Side-chain preferences of a minibinder against 7,8-dihydroneopterin aldolase

The target is 7,8-dihydroneopterin aldolase, a folate biosynthesis enzyme, from unclassified Betaproteobacteria: MDTIFIRQLRLLAWIGLYRHEKVTPQTIEIDLEIALAGDAVFKTGKVGDTIDYGVVVEHISALLTKERFGLVENLAERIANLILEDFKSPRVKVSVAKLGALREAQRVGVTVERTRE

The starting design is a 75-residue minibinder: GLNPEEVLREAERRIDENPEGGNIRIPTEKGDLFILVNRNFIQLVLLNEEGELEALGIKYSKEAALERIREVFSQ

This is the structural model for those sequences.
Amino acid sequence: MDTIFIRQLRLLAWIGLYRHEKVTPQTIEIDLEIALAGDAVFKTGKVGDTIDYGVVVEHISALLTKERFGLVENLAERIANLILEDFKSPRVKVSVAKLGALREAQRVGVTVERTRE
Amino acid sequence: GLNPEEVLREAERRIDENPEGGNIRIPTEKGDLFILVNRNFIQLVLLNEEGELEALGIKYSKEAALERIREVFSQ
């Protein structure tokens, strides 16, 4: 299955269960692999036959400012569903990482993979 | 928080001071302006006085980011 990917996308997010975390954002790192519904774009070269990754980033950025999340797991799930629904993708793999959660690790996060039913 | 002219001046100064990137907070009359500076783009978000997040956009140059800030704070 052919995919479009975005790697190491860094955006501000409001993540956490505590009240102060609702007003202090964290920089998170997002990796996406977004399945294409078909292979038409490889023959046609038309933007309509593929997924516009600039629009993907716009939709995720809007999500991150409309909603607050308790856990990275919640955010990863929501991003996956957004991609499946808004971009008509049959399958998406989403990783969301905090960049400072452990001193010993550059990234700590979750990876989810979801399919459109 | 800072008035519109002060916000623009402070934003320019803080972006210039963070050429490798950074997470900037500027308190303003409209709430807290957050600026995430990356190598390739700048993300702008306002946490308004009611606690709501307003996406101001992702801009691909300092000049575009400052123009957006001017638009928001000149209303």
């Amino acid at each position: 299955m052919d995919t479009i990917f975005i790697r190491q996308l860094r955006l501000l997010a409001w993540i956490g269960l505590y009240r102060h975390e609702k007003v202090t954002p964290q920089t998170i790192e997002i990796d996406l692999e977004i399945a294409l519904a078909g292979d038409a774009v490889f023959k046609t070269g038309k933007v309509g036959d593929t997924i516009d990754y600039g629009v993907v980033v716009e939709h995720i950025s809007a999500l991150l400012t409309k909603e607050r999340f308790g856990l990275v797991e919640n955010l990863a799930e929501r991003i996956a569903n957004l991609i499946l629904e808004d971009f008509k993708s049959p399958r998406v793999k989403v990783s969301v990482a905090k960049l400072g959660a452990l001193r010993e690790a550059q990234r700590v996060g979750v990876t989810v993979e979801r399919t459109r039913e | 928080g800072l008035n519109p002219e002060e916000v623009l001046r402070e934003a320019e100064r803080r972006i210039d001071e963070n050429p490798e990137g950074g997470n900037i907070r500027i308190p303003t009359e409209k709430g807290d302006l957050f600026i995430l500076v990356n190598r390739n783009f700048i993300q702008l978000v306002l946490l308004n006085e009611e606690g709501e997040l307003e996406a101001l956009g992702i801009k691909y140059s300092k000049e575009a980011a400052l123009e957006r800030i001017r638009e928001v704070f000149s209303q």

The site spans strands, loops and helices of the target. One strand carries Leu9, Arg10, Leu11 and Leu12, with Thr27 on a strand nearby. Trp14, Pro25 and Arg68 lie in loops, while Val23 and the stretch from Val57 to Thr65 are helical. The binder meets this surface with its own strands.

Each trial is compared with the working design, the best variant up to that point. All structures described here, and every gain, loss or lack of change, are computed estimates rather than measurements.

Trial 1 makes the edit L53Y on the binder's fourth strand, where Leu53 rests against the target's Trp14 and Thr65. It is predicted to impair binding. The variant has no reliably modelled position on the target, so its contacts cannot be read. Tyrosine is longer and more rigid than leucine and carries a hydroxyl, and it may fit this space poorly.

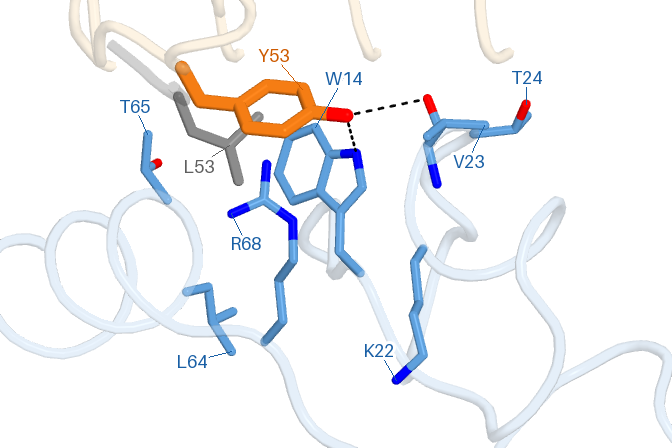
The binder edit L53Y near target Trp14, Thr65 and Arg68, with the old side chain in gray, the new one in orange and target residues in blue. Each close-up shows one of several predicted models, with close polar atoms joined by dashes; the text counts only contacts that most of the models share.

Trial 2 tests L36F on the second strand, where Leu36 touches the target's Leu11, Leu12 and Thr27. The edit is predicted to be neutral and is not kept. Phe36 reaches target Arg10 and stays against Leu11 and Leu12, but leaves Thr27. One hydrophobic side chain appears to substitute for another with little net effect.

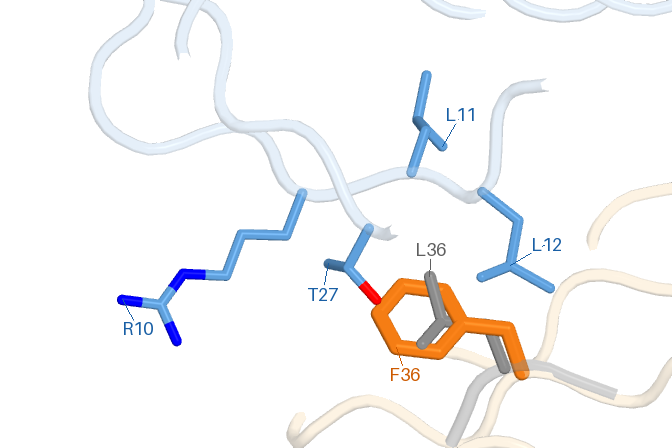
L36F beside target Arg10, Leu11, Leu12 and Thr27.

Trial 3 introduces F34V, also on the second strand. The ring of Phe34 lies against the target's Trp14 and Pro25. This edit is predicted to be deleterious, and no dependable complex emerges. Aromatic rings pair well with both tryptophan and proline, and valine is probably too short to cover the same surface.

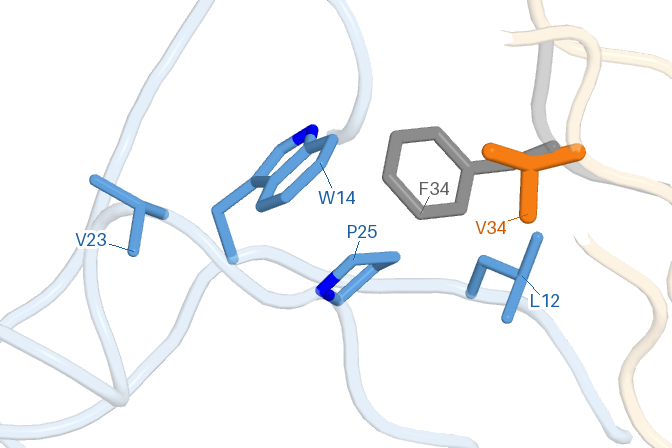
F34V with target Trp14 and Pro25.

In trial 4 the edit is A55S, at a fourth-strand alanine that touches target Thr65. Binding is predicted to stay about the same, and alanine remains. Ser55 meets the same threonine, so the added hydroxyl seems to be tolerated without contributing much.

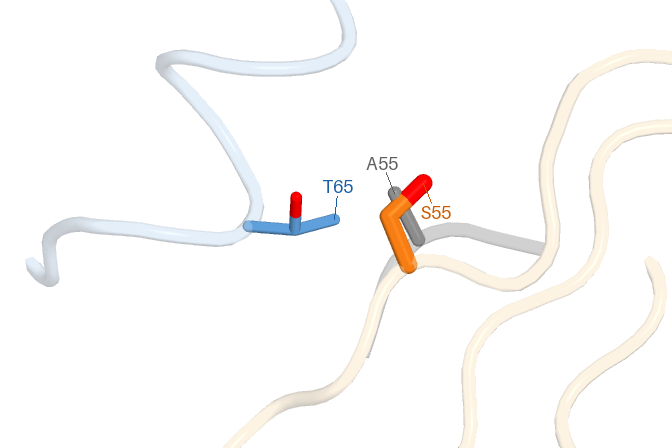
A55S next to target Thr65.

Trial 5 combines N3E with A55S. Binder Asn3 sits in a loop with no lasting contact to the target, while Ala55 touches target Thr65. Together the edits are predicted to be neutral, and neither is carried forward. Glu3 does not engage the target either, and Ser55 behaves as before, which suggests that a charge at position 3 matters little.

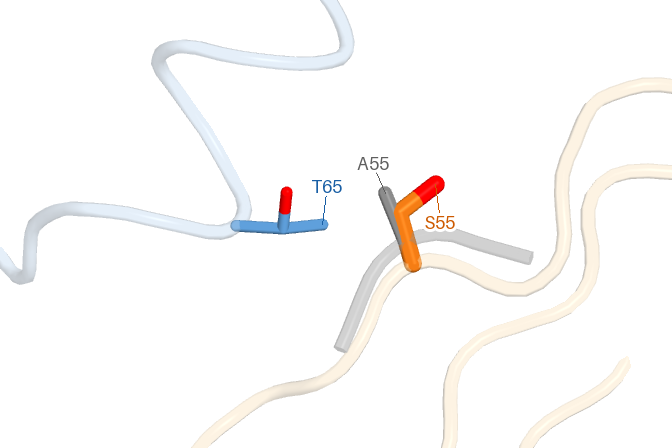
A55S, one edit of the pair, with target Thr65.

Trial 6 makes L47W on the third strand, where Leu47 leans on target Val23. The predicted effect is neutral, so leucine stays. Trp47 still meets Val23, while the hydrogen bond from the backbone of binder Gly51 to target Arg68 disappears. The much larger side chain finds no new partner, which may be why it brings no gain.

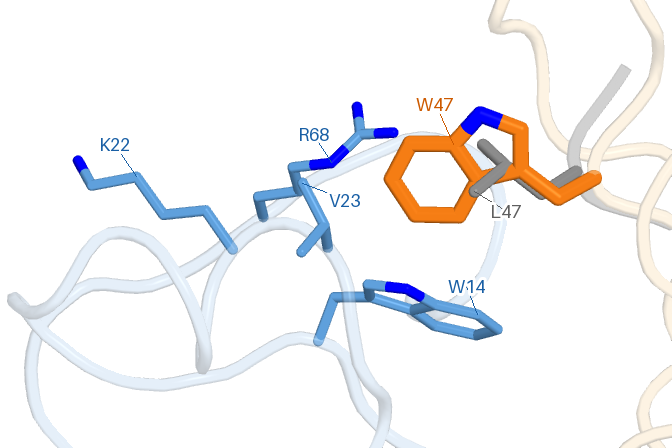
L47W among target Trp14, Lys22, Val23 and Arg68.

Trial 7 tests V45F. Val45, on the third strand, sits against the target's Trp14 and Thr65. The edit is predicted to impair binding, and the binder can no longer be placed with confidence. A likely reason is that compact valine already fills the available room and a phenyl ring crowds it.

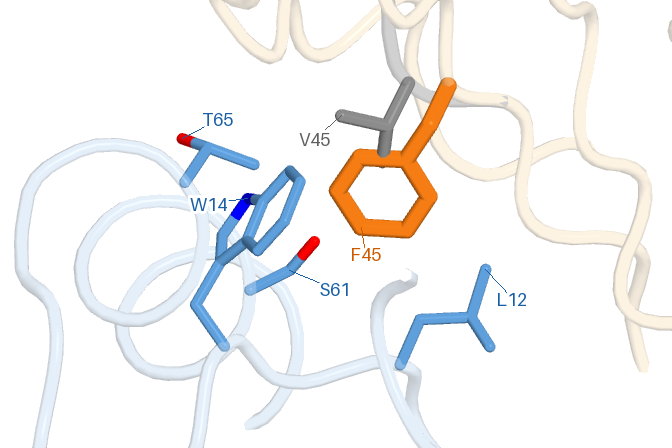
V45F with target Leu12, Trp14, Ser61 and Thr65.

Trial 8 introduces N23R on the first strand, where Asn23 only grazes the target's Leu12 and Thr27. This edit is predicted to improve binding, and it enters the working design. Arg23 lies against target Leu12 and Pro25. Since both partners are nonpolar, the benefit plausibly comes from arginine's reach and the hydrocarbon portion of its side chain.

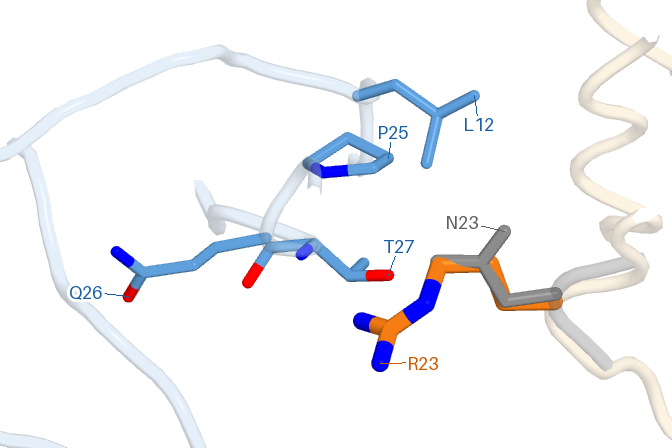
N23R near target Leu12, Pro25, Gln26 and Thr27.

In trial 9 the edit is I58V, on the fourth strand. Ile58 makes only glancing contact with the target's Leu11, Val57 and Ser61. The change is predicted to be deleterious. Val58 settles against Val57, but elsewhere binder Leu36 loses touch with target Thr27. Removing a methyl group may shift how the binder sits, so even a lightly engaged residue can matter.

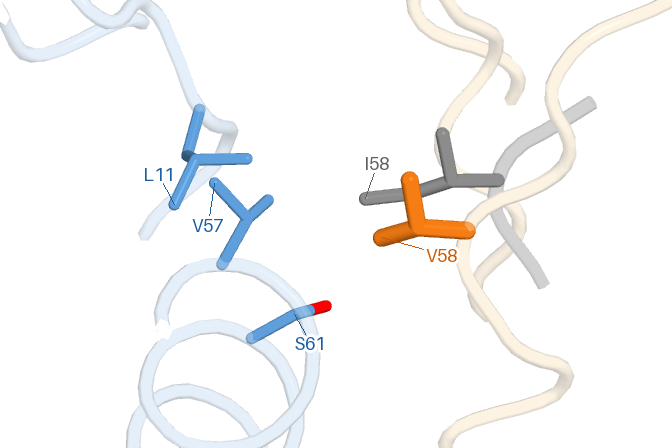
I58V with target Leu11, Val57 and Ser61.

Trial 10 makes L36M, replacing the leucine that touches target Leu11, Leu12 and Thr27. It is predicted to leave binding essentially unchanged and is not adopted. Met36 keeps Leu12 and Thr27 but gives up Leu11, while binder Ile58 gains contact with target Glu58 and Ser61. These shifts may roughly cancel.

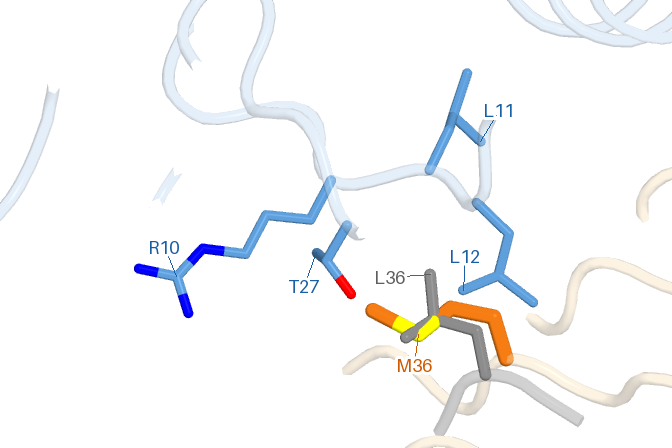
L36M beside target Arg10, Leu11, Leu12 and Thr27.

Trial 11 tests F34I, at the ring that covers target Trp14 and Pro25. The edit is predicted to impair binding severely, and it yields no trustworthy arrangement of the complex. Isoleucine, like valine, is hydrophobic and branches close to the backbone. That both fare poorly suggests this position needs the broad, flat shape of a ring as well as nonpolar character.

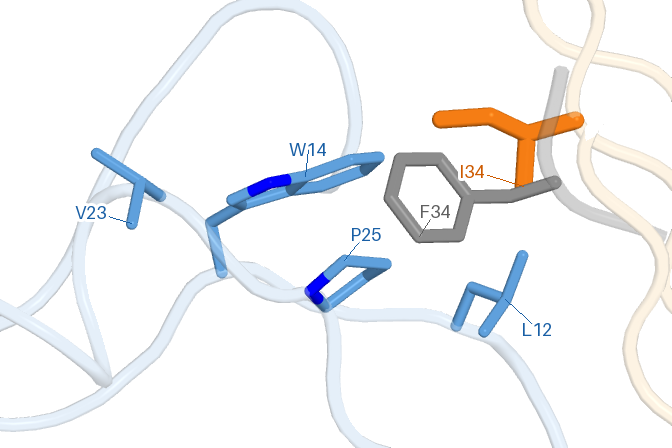
F34I with target Trp14 and Pro25.

Trial 12 introduces A55N at the fourth-strand alanine beside target Thr65. It is predicted to be strongly beneficial, and Asn55 joins Arg23 in the working design. The new residue still touches Thr65, so the contacts do not explain the size of the gain. Asparagine may fill the space against the helix better than the smaller alanine or serine.

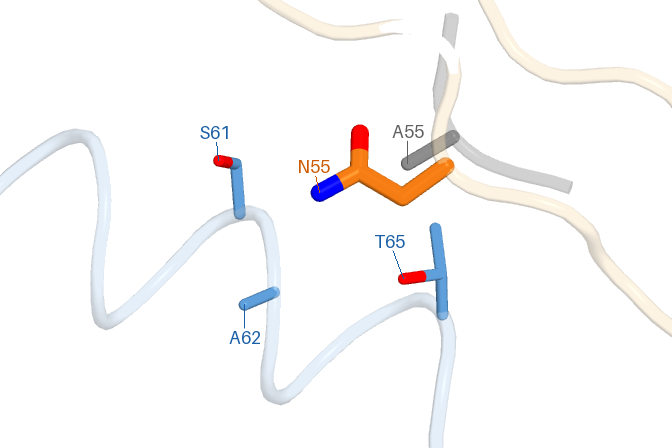
A55N next to target Ser61, Ala62 and Thr65.

Trial 13 pairs L36F with N38Q on the second strand. Leu36 touches target Leu11, Leu12 and Thr27, while Asn38 just brushes target Arg10. The pair is predicted to improve binding, and both edits are carried forward. Phe36 adds Arg10 to the leucine's partners, and Gln38 lies along Arg10 and forms a hydrogen bond to its backbone. Glutamine's extra methylene probably brings the amide within reach. The neutral result for L36F in trial 2 points toward Gln38, but that was a different background, and the two edits may cooperate.

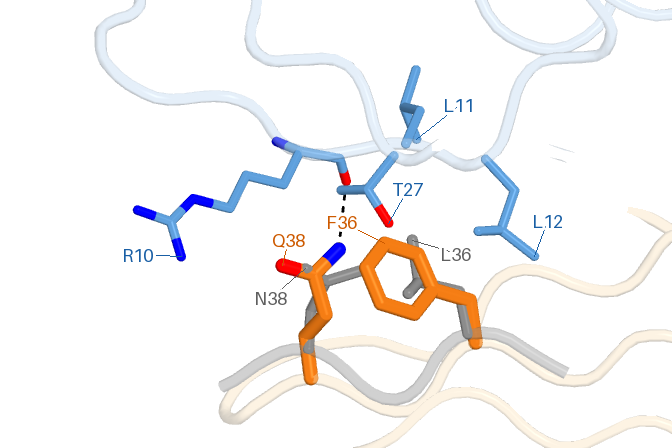
L36F and N38Q with target Arg10, Leu11, Leu12 and Thr27.

Trial 14 combines F36L with L47N. Phe36 covers target Arg10, Leu11, Leu12 and Thr27, and Leu47 touches target Val23. The combination is predicted to be deleterious. Leu36 no longer reaches Arg10, and Asn47 trades Val23 for a hydrogen bond to target Arg68. Elsewhere, binder Gln38 loses its bond to the Arg10 backbone, and binder Phe41 and Ile58 part from target Leu9 and Ser61, respectively. The interface seems to loosen broadly, though neither edit can be blamed alone.

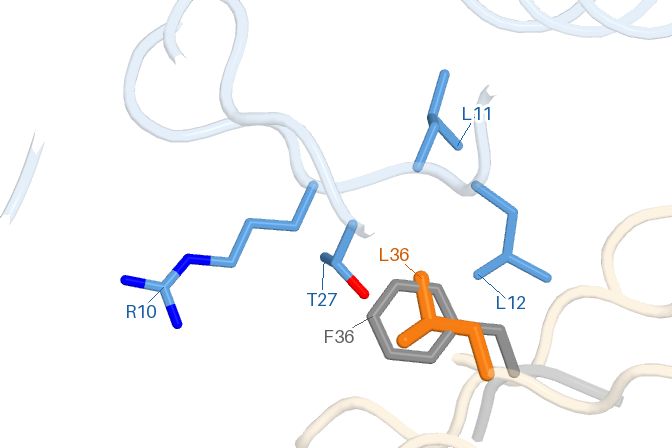
F36L, one edit of the pair, beside target Arg10, Leu11, Leu12 and Thr27.

Trial 15 makes Q43W on the third strand. Gln43 contacts target Leu11 and Leu12 and forms a hydrogen bond to the Leu12 backbone. The edit is predicted to impair binding greatly, leaving the binder without a well-defined placement. Tryptophan probably cannot reproduce the amide's bond, and its bulk may hold the two surfaces apart.

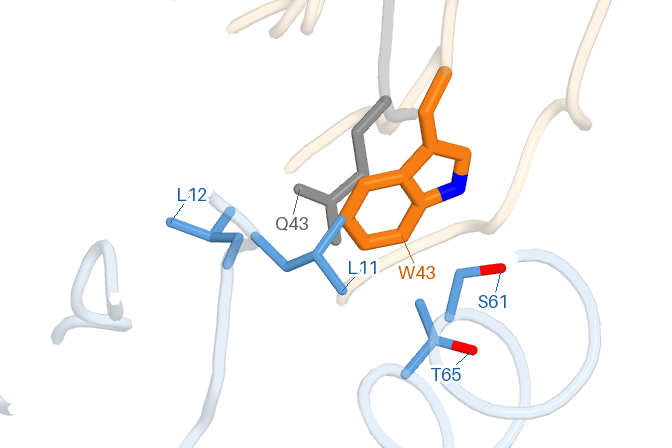
Q43W among target Leu11, Leu12, Ser61 and Thr65.

Trial 16 tests F41L together with L53F. Phe41, on the third strand, rests on target Leu9 and Leu11, and Leu53 now touches target Trp14, Thr65 and Arg68. These edits are predicted to be strongly deleterious. Leu41 only skims Leu9, Leu11 and Val57, while Phe53 keeps the leucine's partners. Binder Arg23 gains a hydrogen bond to the backbone of target Pro25, and binder Ile58 meets target Val57 and Glu58, without making up the loss. Poorer coverage at position 41 is a plausible cause, but so is a ring at position 53, given trial 1. The two effects are not separated here.

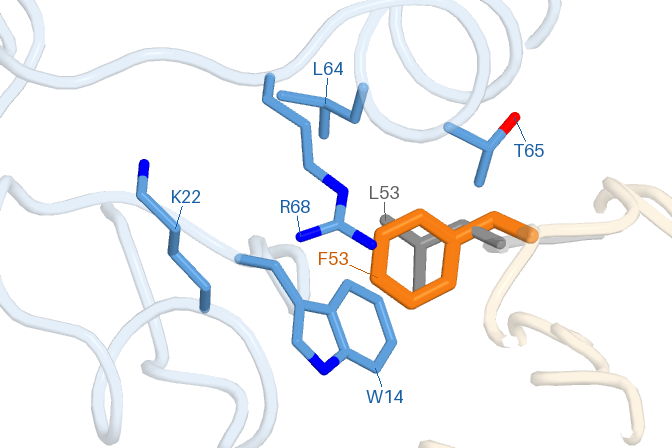
L53F, one edit of the pair, near target Trp14, Thr65 and Arg68.

In trial 17 the edit is F36Y, at the ring touching target Arg10, Leu11, Leu12 and Thr27. It is predicted to be neutral, and phenylalanine is retained. Tyr36 has the same partners, suggesting that the ring does the work and the hydroxyl is simply accommodated.

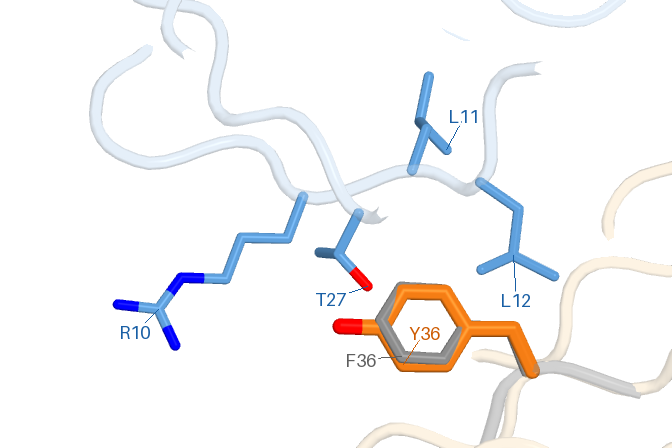
F36Y with target Arg10, Leu11, Leu12 and Thr27.

Trial 18 introduces Q38H, where Gln38 lies along target Arg10 and bonds to its backbone. This edit is predicted to impair binding sharply. His38 still touches Arg10, but the hydrogen bond is gone, and binder Phe41 loses target Leu9. Histidine can form hydrogen bonds, yet its rigid ring apparently cannot put a polar atom where glutamine does.

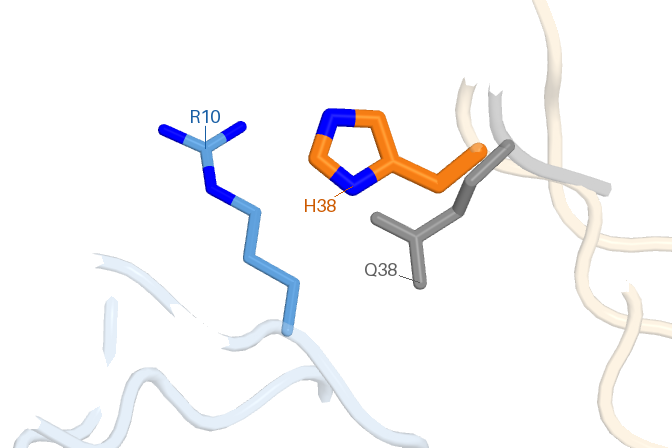
Q38H next to target Arg10.

Trial 19 makes F36Q, replacing the ring that covers target Arg10, Leu11, Leu12 and Thr27. The change is predicted to be highly deleterious. Gln36 keeps Leu12 and Thr27 and forms a hydrogen bond to Thr27, but loses Arg10 and Leu11. Binder Arg23 also gains a bond to the backbone of target Pro25. Methionine gives up Leu11 in trial 10 without a net penalty, so the likelier problem is a polar amide on a largely nonpolar patch, at a cost the new hydrogen bonds do not repay.

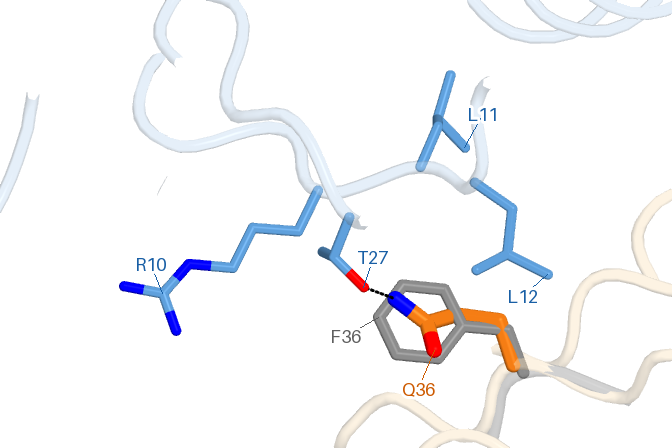
F36Q beside target Arg10, Leu11, Leu12 and Thr27.

The best design of the series is the working design from trial 13, which carries N23R, L36F, N38Q and A55N and is predicted to bind far better than the start. Its sequence is: GLNPEEVLREAERRIDENPEGGRIRIPTEKGDLFIFVQRNFIQLVLLNEEGELENLGIKYSKEAALERIREVFSQ

Its interface is modelled with confidence. In this model, binder Arg23 touches target Leu12 and forms a hydrogen bond to Thr27, and binder Asn55 reaches target Ala62 as well as Thr65.

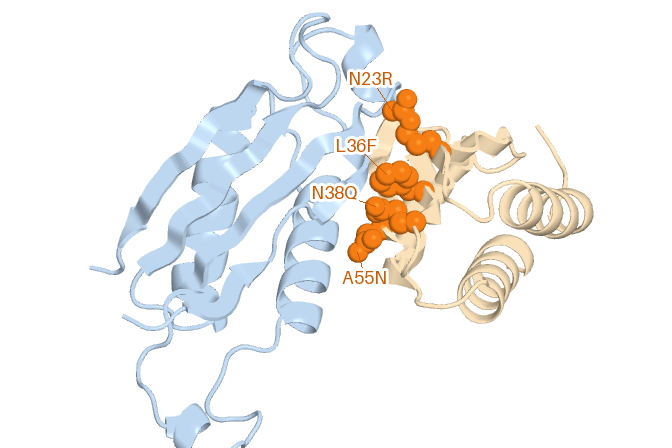
The whole final complex, with the target in pale blue, the binder in pale orange and the side chains that differ from the start as orange spheres.

Against this target, the predictions favor a closely fitted hydrophobic face with polar side chains that reach the target's backbone. Along the target strand from Leu9 to Leu12, they favor glutamines at binder positions 38 and 43, bonded to the backbones of Arg10 and Leu12. Binder Phe41 covers the nearby leucines, though it is never varied alone. Position 36 accepts several largely nonpolar side chains, with phenylalanine and tyrosine about equal alongside Gln38. Around target Trp14, the preferred binder residues are phenylalanine at 34, valine at 45 and leucine at 53. Arginine at 23, asparagine at 55 and isoleucine at 58 complete the preferred surface, while position 47 tolerates leucine or tryptophan against target Val23.

The predictions disfavor branched aliphatic residues at 34, aromatic bulk at 43, 45 or 53, histidine at 38, glutamine at 36 and shortening Ile58 to valine. They also argue against giving up nonpolar contact for a new hydrogen bond, since the variants that make this trade at positions 36 and 47 are both predicted to bind less well.